Q: The target is a DksA C4-type domain-containing protein, with this sequence: MMSELEQLKEDICMKSFGRSRNLALAAGQCVKCGTYDLDFRDEPSQREYKLTVWCQSCQDDFFGLGSDGEIAWEEDED

The starting minibinder is: SNKALEMIKKAEKYLSPEVAEEILEKARRGAKRNGDEFLIMAGVALMLAEYVEEELERRLKSGEISEEEFKDLIERSRNLIRDIFFNQ

The two are predicted to dock like this:
């Protein structure tokens, strides 16, 4: 039923975030921050939720994306 | 991070080159933005596990690998990711 890779993903999330990936995915919850507010700006973000089980905000923080979905760079880099 | 890079490079044989590059770039960008090595490792490990499973399932369905090869590659990739992630 559950592959070894599915169990691995569960173990990683329990260790990293203290939350079950499988339950979060089933409940429509972000496994990282725990929010149930899963509004995504586009299809790629919805796909990333399937992979990491992170809400839009957590994806943006990890991938370095601004609120418009574009790569965001720190403004003080000059 | 060296550990996230190591995991990606060792998992490359279970992935298309394009997907492996995408994961690497996302990990490097996340590391610059967050500085949290543990978060970066978790994100990389989750992406690899999902993408490797999808690619190996594709190879099985297309007949590129047998069911026996599929089980072996799943186990090998899982051990690879688990070993690097949980032994950091």
């Amino acid at each position: 039923m559950m592959s070894e890779l599915e169990q691995l993903k569960e173990d990683i999330c329990m260790k990293s975030f203290g939350r079950s990936r499988n339950l979060a995915l089933a409940a429509g919850q972000c496994v990282k921050c725990g929010t149930y507010d899963l509004d995504f700006r586009d299809e790629p973000s919805q796909r990333e939720y399937k992979l990491t089980v992170w809400c839009q905000s957590c994806q943006d923080d990890f991938f370095g994306l601004g609120s418009d979905g574009e790569i965001a760079w720190e403004e003080d880099e000059d | 991070s060296n550990k996230a890079l190591e995991m990606i490079k060792k998992a490359e044989k279970y992935l298309s080159p394009e997907v492996a590059e995408e994961i690497l770039e996302k990990a490097r960008r996340g590391a610059k933005r967050n500085g949290d090595e543990f978060l970066i490792m978790a994100g990389v490990a989750l992406m690899l596990a999902e993408y490797v499973e999808e690619e190996l399932e594709r190879r099985l369905k297309s007949g590129e690998i047998s069911e026996e090869e599929f089980k072996d590659l799943i186990e090998r990739s899982r051990n690879l990711i688990r070993d690097i992630f949980f032994n950091q």

A: All the structures and binding effects here are predictions, and none is a measurement.

Q: How does the binder variant with R33Y and G43V compare with the start in affinity?

A: It is predicted to outperform it by far, and becomes the reference, the best design so far. In helix 2, Y33 gives up arginine's bonds to target D61 and lies against F63, G64 and E74. In helix 3, V43 meets target W54 and F62, which glycine hardly reached. Added nonpolar contact plausibly helps, though neither swap can be credited alone.

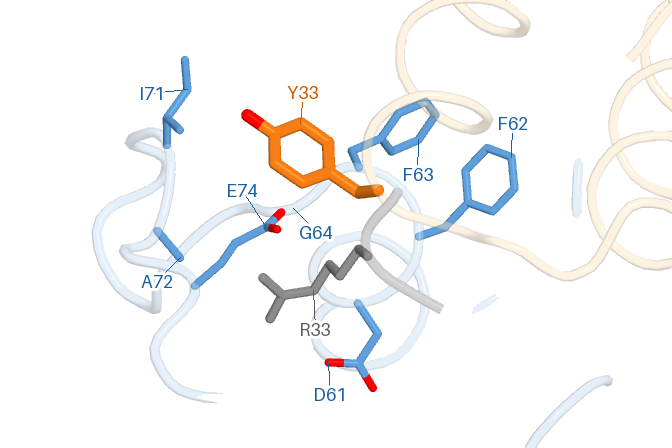
R33Y near target D61, F63 and G64, with the old side chain gray, the new one orange and target residues blue. These views use one predicted model apiece and draw its polar contacts as dashes; the text counts only contacts that most of the models share.

Q: Would I74L with R82N bind any differently from the reference?

A: No, essentially no differently in the prediction, so the reference stays. In helix 4, L74 still touches target L5. N82 keeps target L8 but loses the salt bridge to D11, which seems dispensable.

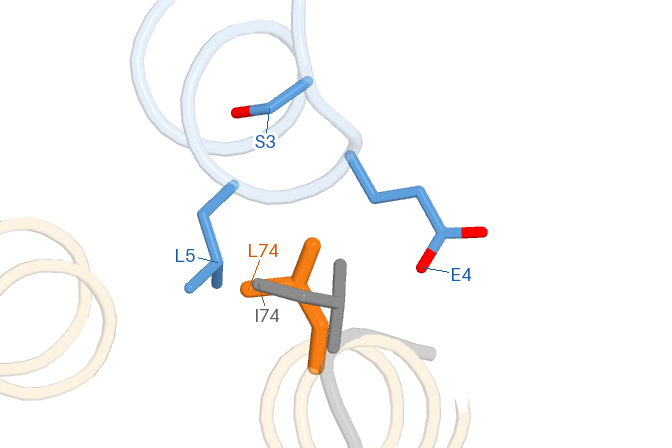
I74L beside target E4 and L5.

Q: What would you expect Y51W to do to binding?

A: Probably nothing, and it is not kept. Either ring at this helix 3 position rests on target L51, so the larger one appears to add little.

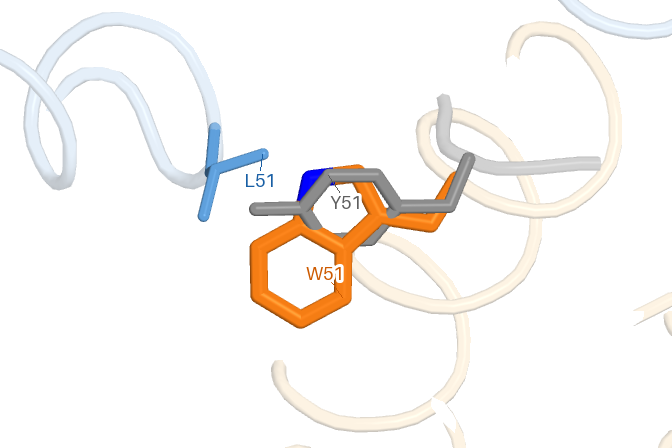
Y51W beside target L51.

Q: Does L39R with E50D bring stronger binding?

A: No, predicted binding weakens greatly. In helix 3, L39 sits among target F17, K32, W54 and F62, whereas arginine keeps only K32, a like charge. The shorter D50 retains a salt bridge to target K9 but not R21. Either loss could contribute.

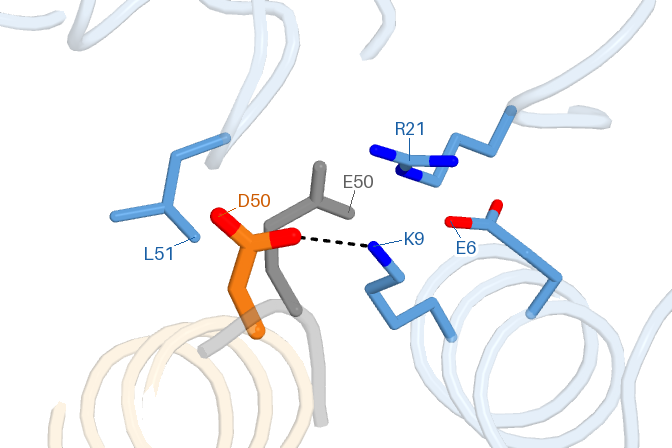
E50D among target E6, K9, R21 and L51.

Q: What is your best estimate for R29Q?

A: It preserves binding, by this estimate, without displacing the reference. Glutamine in helix 2 still touches target F63 but loses the hydrogen bond to its backbone and the contact with I71. Neither looks essential.

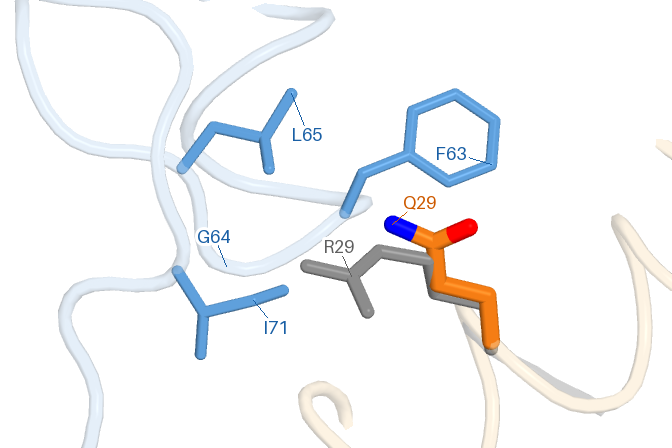
R29Q near target F63 and I71.

Q: How does A45L with L46V compare with the reference?

A: It falls far short in the prediction. In the reference's helix 3, A45 touches target I12, and L46 fits against K9, I12 and C13. The variant cannot be placed reliably on the target, so crowding at 45 or a gap at 46 is only a guess.

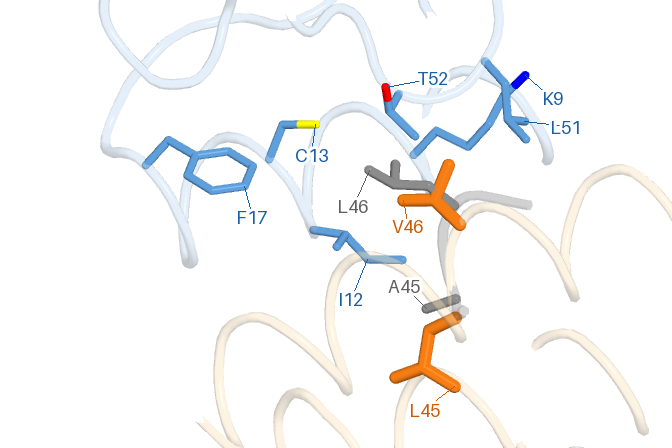
A45L and L46V near target K9, I12 and C13.

Q: Would M47R leave the binder binding any differently?

A: Yes, more strongly, as modelled, and this becomes the reference. Methionine in helix 3 has no consistent partner, while arginine forms a salt bridge with target E48. Binder K26 loses its own bridge to E48, so arginine may simply be the better-placed partner.

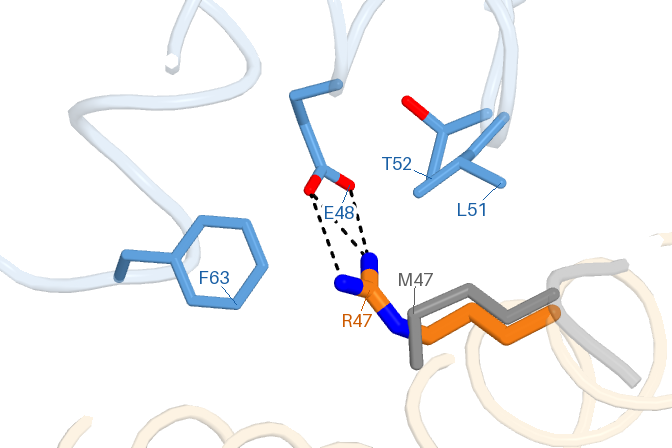
M47R near target E48 and L51.

Q: What would you expect from G30A with R78K?

A: Probably weaker binding. A30 presses on target F62, while binder K26 and R29 lose hold of F63, as though the added methyl nudges helix 2 away. In helix 4, K78 keeps target L5 and L8 but loses E4, so the cause could lie at either site.

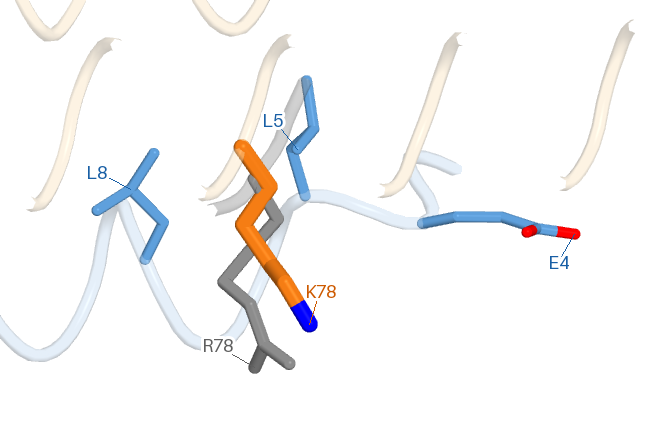
R78K beside target E4, L5 and L8.

Q: Does L39W strengthen binding?

A: No, computed binding weakens. Tryptophan still reaches target F17, K32 and F62 but loses W54. This largely aromatic pocket seems to suit leucine's shape better than a broad, rigid ring.

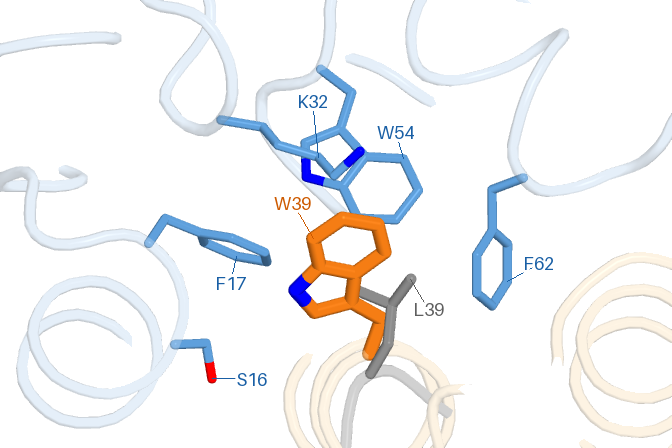
L39W among target F17, K32, W54 and F62.

Q: Does I40A with V43S strengthen, weaken or preserve binding?

A: It weakens it, by this estimate. Both helix 3 positions still touch target F62, but S43 loses W54. Smaller side chains, one of them polar, probably cover these rings less well.

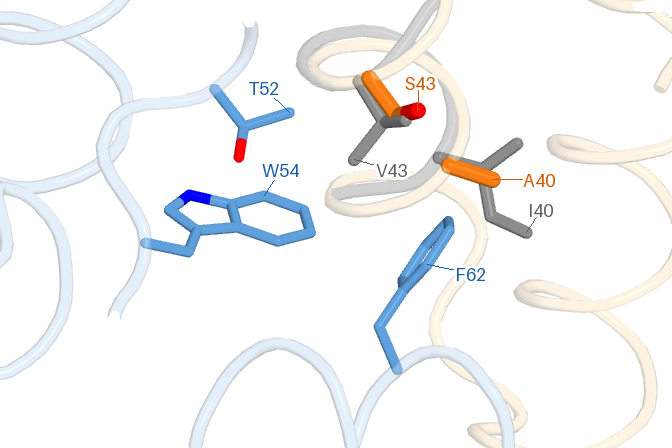
I40A and V43S beside target W54 and F62.

Q: How does the variant with Y33R and R47M compare?

A: It falls short of the reference in predicted affinity. Both swaps restore starting residues. R33 regains its hydrogen bond to the target's D61 backbone but leaves F63, and M47 only grazes target L51. Binder K26 pairs with target E48 again, apparently without making up the difference.

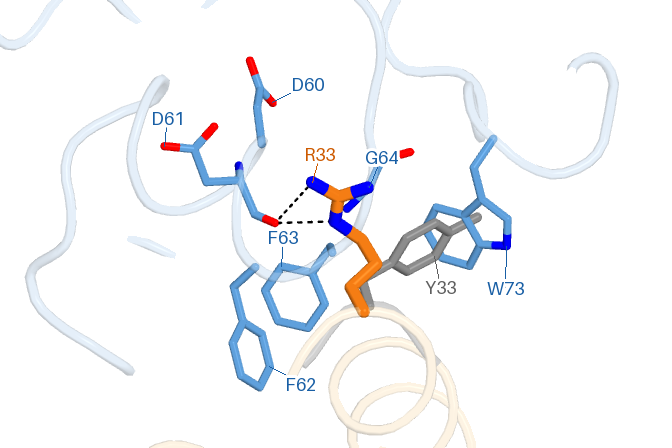
Y33R near target D61, F63, G64 and W73.

Q: Would A49I with F86I change binding?

A: Yes, it is predicted to be much weaker. In helix 3, I49 touches target L5 and L8 as well as K9, yet binder E53 loses its hydrogen bond to target S3, which may signal crowding. In helix 4, I86 loses target D11 and I12 and only brushes K15. The two effects cannot be separated.

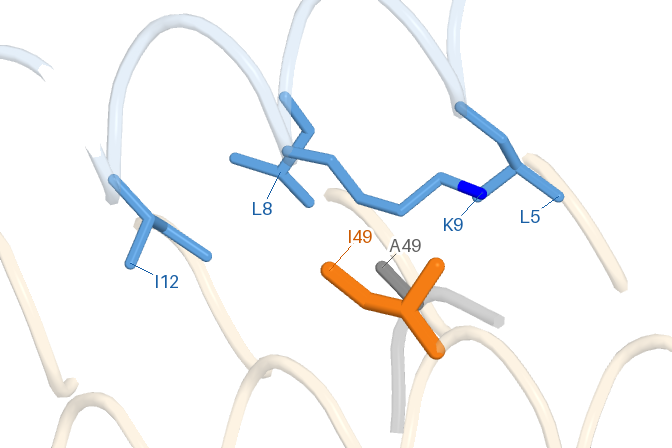
A49I among target L5, L8 and K9.

Q: What should Y33K with F85K do?

A: Probably weaken binding greatly. K33 trades target F63 for a salt bridge with D76. In helix 4, F85 lies against target I12 and K15, whereas lysine scarcely reaches I12 and S16. The new charge pair seems a poor exchange for the lost rings.

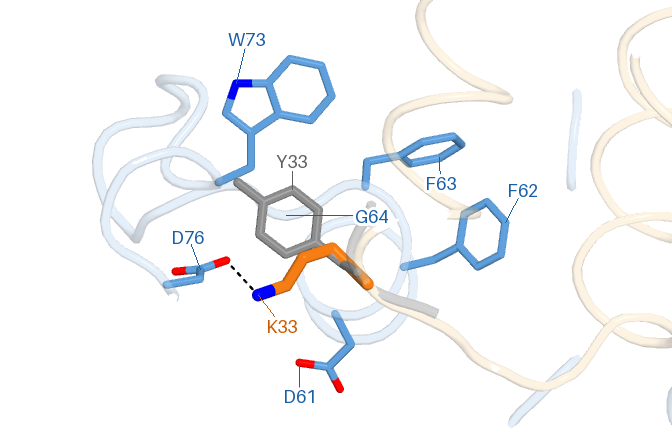
Y33K near target F63, G64 and D76.

Q: Does F85Y bring stronger binding?

A: No, predicted binding matches the reference, which stays. The ring keeps target I12 and K15, and its hydroxyl hydrogen-bonds to S16. That bond may merely replace one with water.

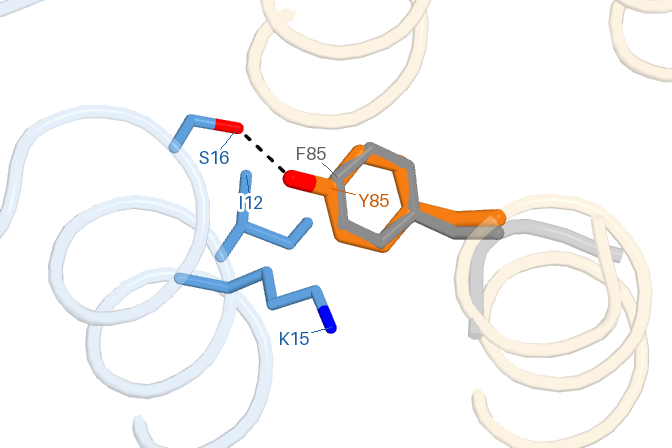
F85Y beside target I12, K15 and S16.

Q: What is your estimate for N34R with L39G?

A: Binding weakens sharply, by this estimate. The binder's loop residue N34 touches target F62 and hydrogen-bonds to its backbone, while arginine finds no lasting partner. G39 leaves leucine's pocket nearly empty, with only faint contact to target W54 and F62. Both losses probably matter.

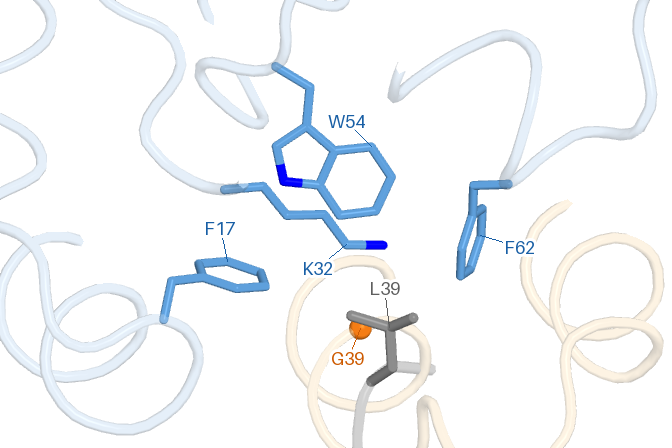
L39G among target F17, K32, W54 and F62.

Q: How does F86L compare with the reference?

A: It is predicted to match it closely, and is not kept. Leucine holds target K15 but loses D11 and I12. Those contacts seem expendable, hinting that A49I drove the earlier drop with F86I, although isoleucine and leucine may behave differently.

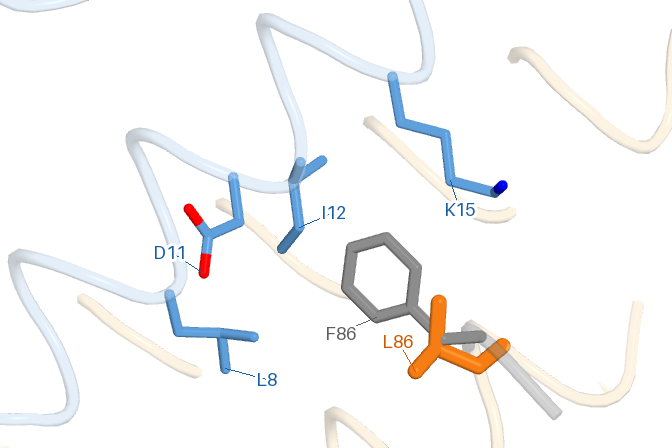
F86L near target D11, I12 and K15.

Q: Which design is best overall?

A: The one carrying R33Y, G43V and M47R, which is predicted to bind far better than the start: SNKALEMIKKAEKYLSPEVAEEILEKARRGAKYNGDEFLIMAVVALRLAEYVEEELERRLKSGEISEEEFKDLIERSRNLIRDIFFNQ

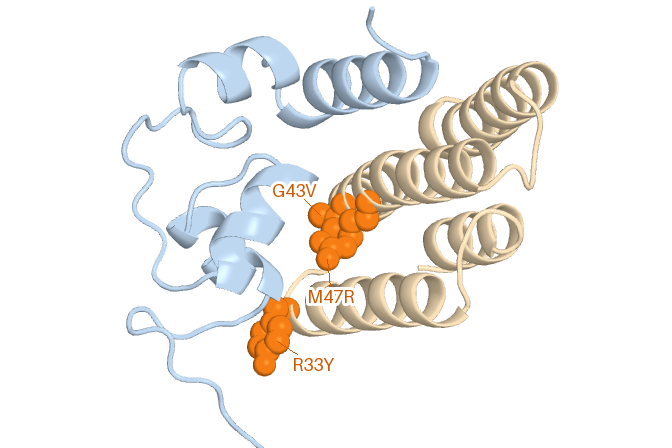
The final complex, with the target pale blue, the binder pale orange and the side chains that differ from the start as orange spheres.

Q: What does this target want from a binder?

A: The predictions favor well-fitted nonpolar side chains over the target's F17, W54, F62 and F63. On the binder, that means leucine at 39, supported by I40, V43 and Y33, with N34 bonding to the target's backbone. They also favor arginine at 47, opposite target E48. Along the target's helix from L5 to K15, they favor keeping binder L46, small residues at 45 and 49, and an aromatic ring at 85. Only the preferences for L39 and R47 are isolated by single swaps, and the rest are inferred from pairs.

Binder positions 29, 51, 74, 82 and 86 tolerate some change, and an extra polar bond does not necessarily help. The predictions argue against charging, emptying or overfilling position 39, shrinking 40 and 43 together, replacing both rings at 33 and 85 with lysine, and, more tentatively, adding bulk at 30, 45 or 49.